# A helical minibinder against a DUF507 family protein

An arginine flanked by leucines marks this site on the DUF507 family protein of a Deltaproteobacteria bacterium. Its positive charge borders a hydrophobic helical surface, beyond which lie a polar rim and the protein's C-terminal tail.

Target sequence: MGTMRPSAAQLQRVAELLAKRLVAADVLTLDAPEEAVKARFAALLARNFEEEAEIEREAAAEAERVVRRGAPGVRREELDLRRVEQLVKQRIAERRGFAL

Starting minibinder, 94 residues: MTFEEWSRAMEEVAEGLEEDAEEMPEEENGRELKGDLLILARRIKRVLEVLDRIKENMPELNDDEIFEQLKVHAPSAEGELIRVIWEMAQEKHA

Here is the predicted structure of the unmutated complex.
């Protein structure tokens, strides 16, 4: 099961690009302290990616249980594990209030 | 800055991030960064959809009240990021 967990350097780069686009769209101005704003964005992005990874792990585990037990009345003899994972991930995200 | 102005600007931000993602080099870490940027752009658009739903369901709310409702409907980190950006925009345009 893949976990998407960017490195600290990648998170910083994403935060820099986000800040650049926000300035370009006239949403904010980066005066001092610019580094504090970028660090705040990087921290929030890190939490966002970690929360998604937790959802993905939970969805993978649940999807394996569903496929192992079989769905009632389902003609699909080879349930598509990736498809089941996607559906379960969506349900877990909705339960947590996480926007996918 | 009004919610409508902010929302339009945030769509431009998401589109800009998608453009940045498409310009990432394929070698080294560029492919991973591309994926991260596309995910972020998608998250922004999804939270904007949540905000549109809140406004549609509660048309009497003012702009700040709409973002307070976001704490209920998107309590996770991407909702918090969007609220922080809204607050920064209001401070800039105050």
């Amino acid at each position: 099961m893949g976990t998407m967990r960017p490195s600290a350097a990648q998170l910083q780069r994403v935060a820099e690009l986000l800040a650049k686009r926000l300035v370009a769209a006239d949403v904010l101005t980066l005066d001092a302290p610019e580094e504090a704003v970028k660090a705040r964005f990087a921290a929030l992005l890190a939490r966002n990616f970690e929360e998604e990874a937790e959802i993905e792990r939970e969805a993978a585990a649940e999807a394996e249980r569903v496929v192992r037990r079989g769905a009632p009345g389902v003609r699909r003899e080879e349930l598509d594990l990736r498809r089941v994972e996607q559906l379960v991930k969506q349900r877990i995200a909705e339960r947590r209030g996480f926007a996918l | 800055m009004t919610f409508e102005e902010w929302s339009r600007a945030m769509e431009e931000v998401a589109e800009g991030l998608e453009e940045d993602a498409e310009e990432m080099p394929e070698e080294e870490n560029g492919r991973e960064l591309k994926g991260d940027l596309l995910i972020l752009a998608r998250r922004i658009k999804r939270v904007l959809e949540v905000l549109d739903r809140i406004k549609e369901n509660m048309p009497e709310l003012n702009d700040d009240e709409i973002f307070e409702q976001l704490k209920v409907h998107a309590p996770s980190a991407e909702g918090e990021l969007i609220r922080v950006i809204w607050e920064m925009a209001q401070e800039k345009h105050a």

The binder's helix 1 ran past that arginine, the target's R21, while helices 2 and 4 covered neighboring hydrophobic residues. Each round mutated the incumbent, the best design up to that point. All structures and binding outcomes were computed, and none was measured.

## The hydrophobic center

In round 1, the variant with M10→F, V47→F and L81→F was predicted to bind about as strongly as the incumbent, which stayed. Binder position 10 still met the target's L22, and position 47 only grazed the tail. The new F81 kept the target's L18 and L44 but lost F41. The larger rings apparently rearranged the packing without improving it.

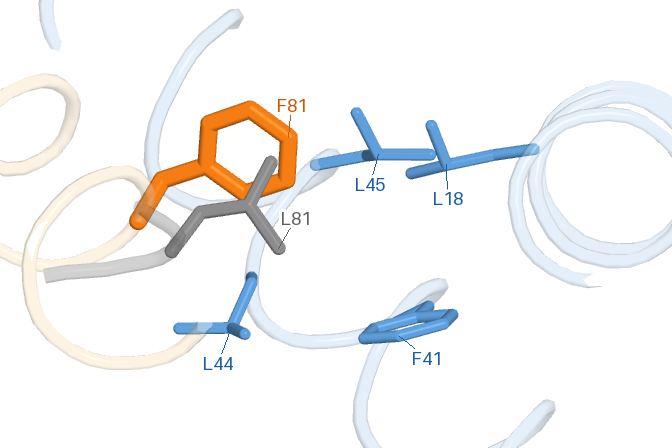
L81→F beside target L18, F41, L44 and L45, with the old side chain gray, the new one orange and target residues blue. In every panel, a dashed line is a polar contact in that particular model; the text follows the consensus of the predictions, so the two can differ.

## Around the target's tail

In round 2, H73→E seemed to do nothing for predicted binding and was dropped. Histidine and glutamate alike only skimmed the target's G97 from helix 3, leaving the new charge without an evident partner.

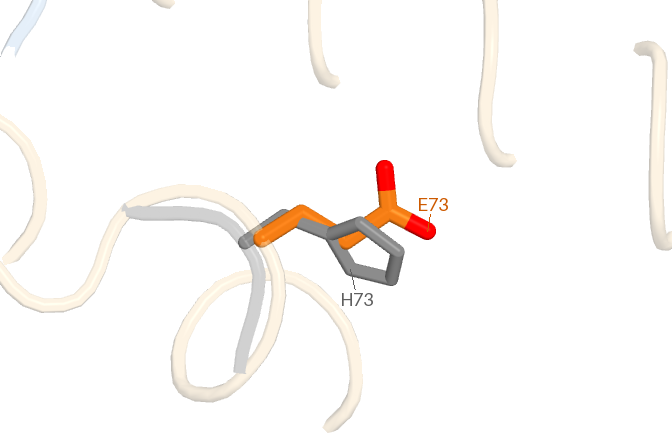
H73→E, with no target residue close enough to draw.

Introduced together in round 3, A74→R and P75→E left modelled binding about the same and were not kept. Binder loop position 74 remained at the fringe of the target's G97, while E75 traded proline's contact there for a faint one with the target's R96. Neither new charge formed a salt bridge across the interface.

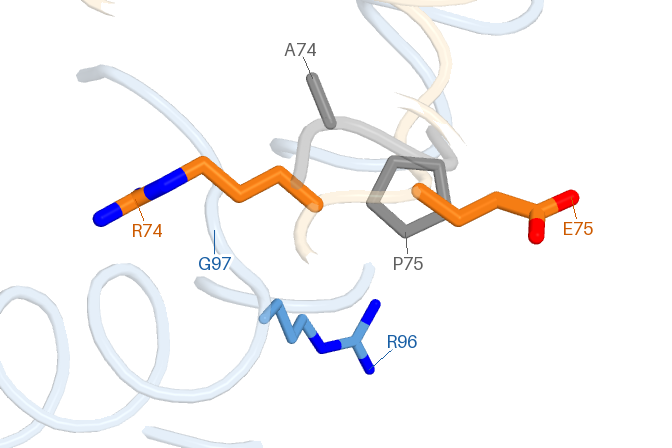
P75→E and A74→R near target R96 and G97.

## Helix 2 and the loop before helix 4

In round 4, the G35→A variant's affinity was estimated to be close to the incumbent's, and glycine stayed. Neither residue made lasting contact with the target from this helix 2 position.

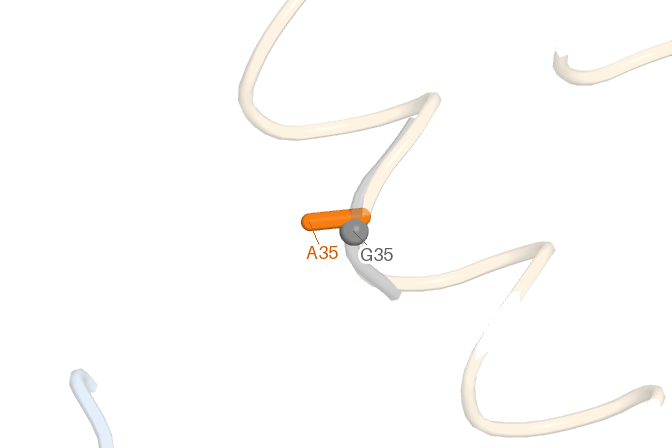
G35→A, with no target residue within drawing distance.

The A74→Q variant of round 5 was predicted to bind about as well as the incumbent and was set aside. Where alanine had brushed the target's G97, glutamine hydrogen-bonded to the target backbone at A99. An exposed hydrogen bond may do little more than replace one to water.

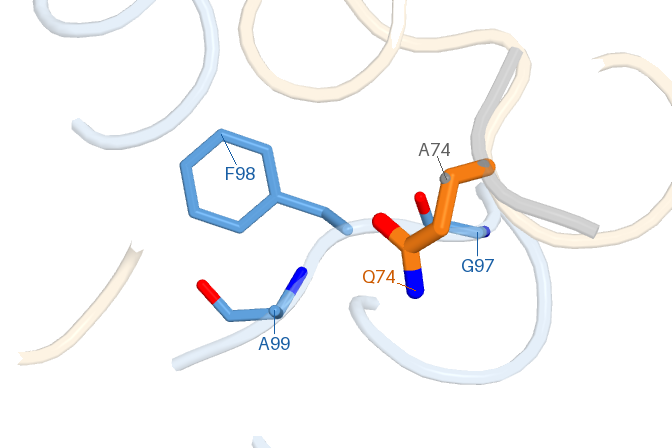
A74→Q alongside target G97, F98 and A99.

In round 6, D36→F, I44→M and V72→R appeared to help predicted binding, and all were carried forward. Aspartate had lain against the target's P6 and F49, nonpolar company for a carboxylate. Phenylalanine kept both and also reached the target's M4 and R5. The binder's M44 settled against the target's L18, which isoleucine had scarcely reached, while position 72 stayed out of steady contact. The binder's N29 also gained a hydrogen bond to the target's Q10. Better hydrophobic coverage was a plausible cause, although no mutation was tested alone.

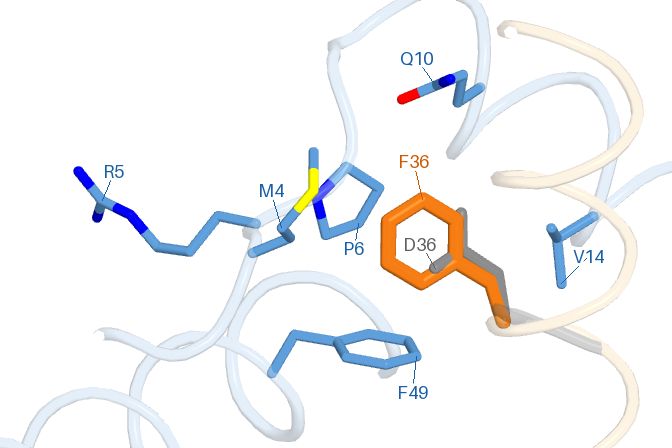
D36→F among target M4, R5, P6, Q10, V14 and F49.

## The charged rims and nearby loops

In round 7, E19→I, E80→D and I85→V roughly preserved computed binding, and the incumbent stood. Position 19 lost its salt bridge to the target's R21, and the shorter D80 largely withdrew from the target's L44 and R47. Valine retained isoleucine's contacts with target L22 and F41. The lost salt bridges may have been worth little, unless the mutations offset one another.

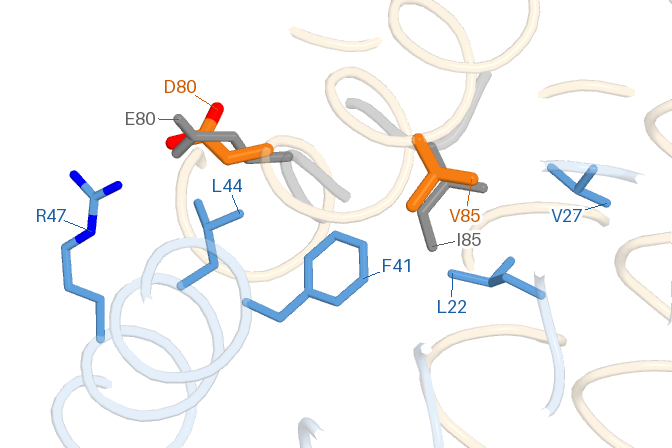
I85→V and E80→D with target L22, V27, F41, L44 and R47.

In round 8, the S76→G variant's affinity was estimated to exceed the incumbent's, and it took over. Serine had rested against the target's F98, whereas glycine merely brushed the target's E51. The contacts did not explain the gain. Glycine permits unusual backbone angles and may have eased the turn into helix 4.

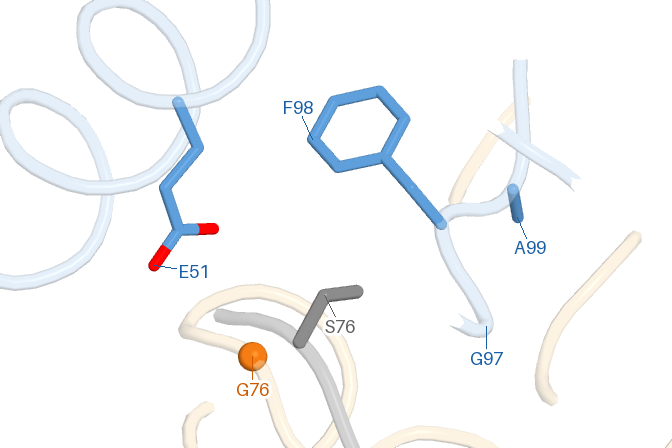
S76→G near target E51, G97, F98 and A99.

Round 9's E12→R variant was expected to bind about as strongly as the incumbent and was not adopted. Both side chains only grazed the target's uncharged A25, which probably made the charge reversal immaterial.

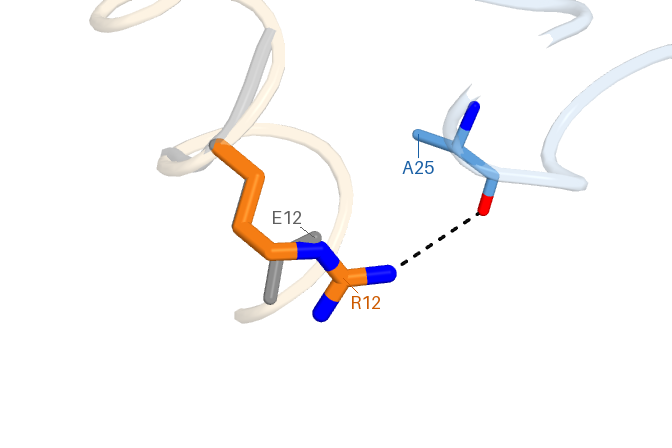
E12→R beside target A25.

In round 10, E19→W, P75→D and A77→R seemed to hurt predicted binding and were discarded. Tryptophan gave up the salt bridge to the target's R21, and aspartate lost proline's contact with the target's G97. Arginine kept alanine's contacts but brought a positive charge close to the target's R47. Because similar losses at positions 19 and 75 had been tolerated earlier, repulsion was a reasonable, unproven suspect.

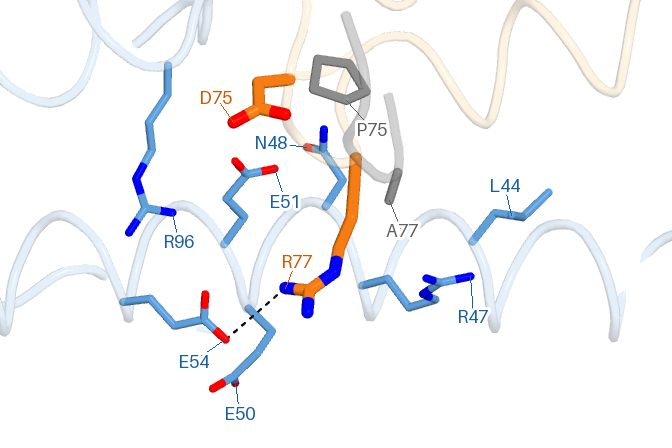
A77→R and P75→D with target residues including R47, N48, E51 and R96.

Built into the incumbent in round 11, E27→D loosened modelled binding and was rejected. Neither acid steadily touched the target from this binder loop, so the contacts offered no explanation.

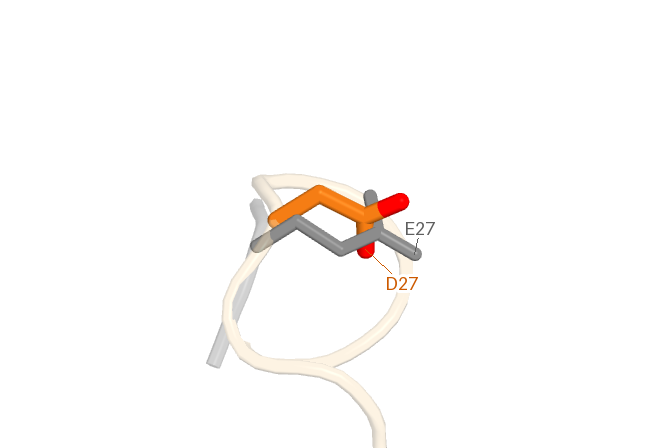
E27→D, with no target residue near enough to show.

## The polar patch beside the tail

In round 12, the affinity of the variant with A74→P and A77→N was estimated to be below that of the incumbent, which remained. Proline, like alanine, hardly met the target's G97. Asparagine gained hydrogen bonds to target N48 and A99, but surrendered alanine's contact with target R47 and its backbone hydrogen bond to target E51. The start of helix 4 may have been seated less well, or proline may have strained the loop.

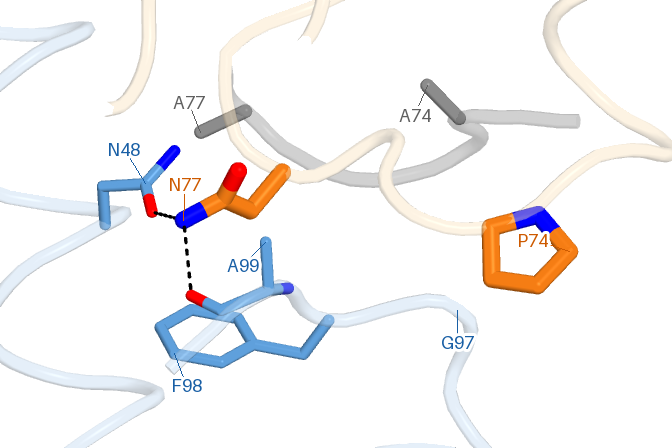
A77→N and A74→P near target N48, G97, F98 and A99, with the old binder laid onto the new pose.

Round 13's variant, carrying E32→I, R43→Y and H73→K, was predicted to bind less strongly and was dropped. Isoleucine still touched the target's Q10 but lost glutamate's hydrogen bond to it. Tyrosine replaced arginine's salt bridge to the target's E52 with a hydrogen bond, while the binder's R42 took up that bridge and released the target backbone at L100. Position 73 remained marginal. Disruption of this polar network could have accounted for the loss.

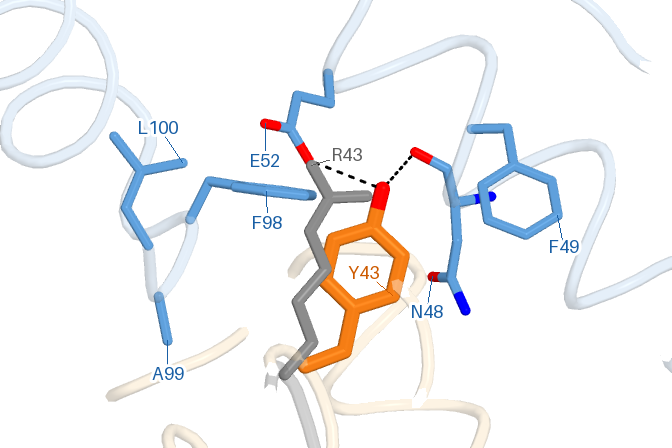
R43→Y among target N48, F49, E52, F98, A99 and L100.

## The start of helix 4

In round 14, E80→G appeared to harm computed binding, so glutamate stayed. Contact with the target's L44 vanished, and the neighboring binder residue L81 lost target L18 and F41. Since aspartate had been tolerated here in round 7 despite little contact, glycine may have acted by loosening the helix that positioned L81.

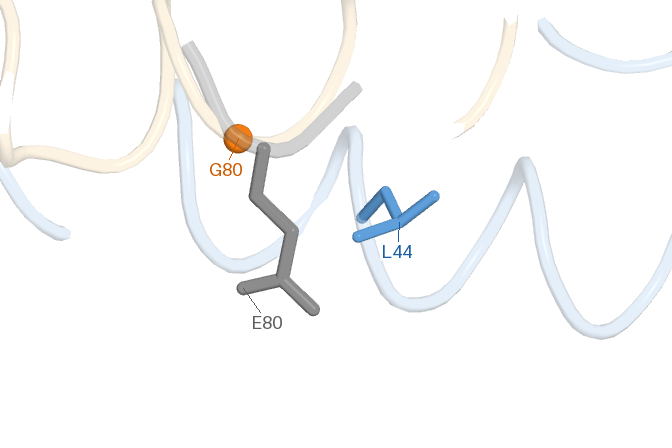
E80→G beside target L44.

Added in round 15, A74→Q and E78→L tightened predicted binding, and both were retained. Glutamine turned a glancing contact with the target's G97 into a hydrogen bond to its backbone. Leucine gave up glutamate's packing against target F98 and A99 and its hydrogen bond to the latter, only skimming target N48 and A99. Meanwhile, the binder's A77 gained contact with the target's L44. A74→Q alone had been neutral in an earlier design, so removing a charge that was costly to bury may have mattered, but E78→L was never isolated.

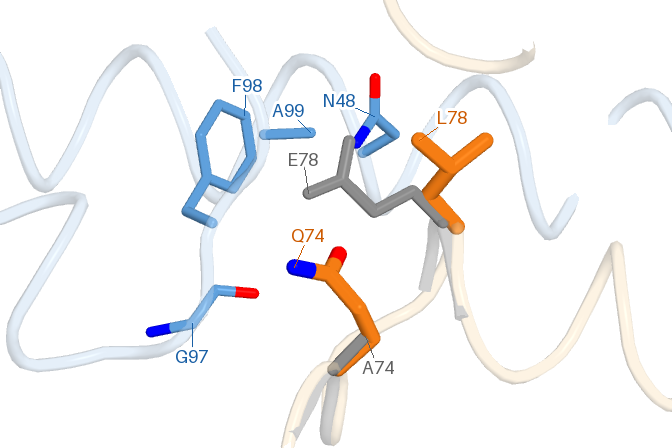
E78→L and A74→Q near target N48, G97, F98 and A99.

In round 16, the variant with G76→N and A77→P had a lower estimated affinity than the incumbent and was not kept. Asparagine, in place of the nearly detached glycine, touched the target's F98 and hydrogen-bonded to the target backbone at G97. Proline lost alanine's contact with target L44 and its backbone hydrogen bond to target E51, as might be expected of a residue with no amide hydrogen. Either that loss or a stiffer loop could have been responsible.

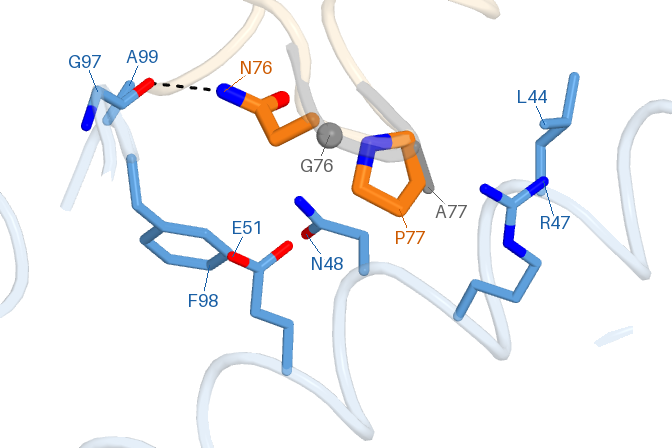
A77→P and G76→N with target residues including L44, R47, E51, G97 and F98.

## The whole interface

The best design emerged from round 15 and was predicted to bind far better than the start. It carried D36→F, I44→M, V72→R, A74→Q, S76→G and E78→L.

Final sequence: MTFEEWSRAMEEVAEGLEEDAEEMPEEENGRELKGFLLILARRMKRVLEVLDRIKENMPELNDDEIFEQLKRHQPGALGELIRVIWEMAQEKHA

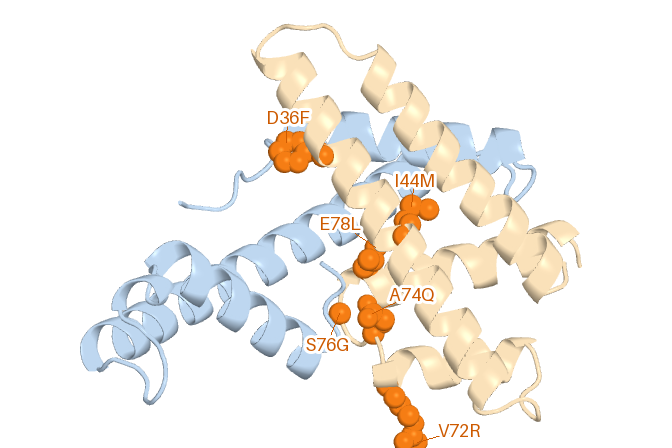
The final complex, with the target pale blue, the binder pale orange and side chains that differ from the start as orange spheres.

The predictions favored a broad nonpolar binder face. M10, V13, L17, L37, L40, M44, L81, I85 and M88 covered the target's hydrophobic helices, and an aromatic residue at position 36 met target M4, P6 and F49. Adding phenylalanines together at 10, 47 and 81 brought no predicted benefit.

Around that face, the favored design kept acids at 19 and 20 opposite the target's R21, although the first seemed dispensable. It also kept a hydrogen-bonding residue at 32 for the target's Q10 and arginine at 43 for the target's E52.

At the entrance to helix 4, the predictions favored glycine at 76, a small residue with a free backbone amide at 77, and glutamine at 74 paired with leucine at 78. They disfavored glycine at helical position 80, aspartate at loop position 27, and the combinations that replaced the binder's R43 or put arginine, asparagine or proline at 77.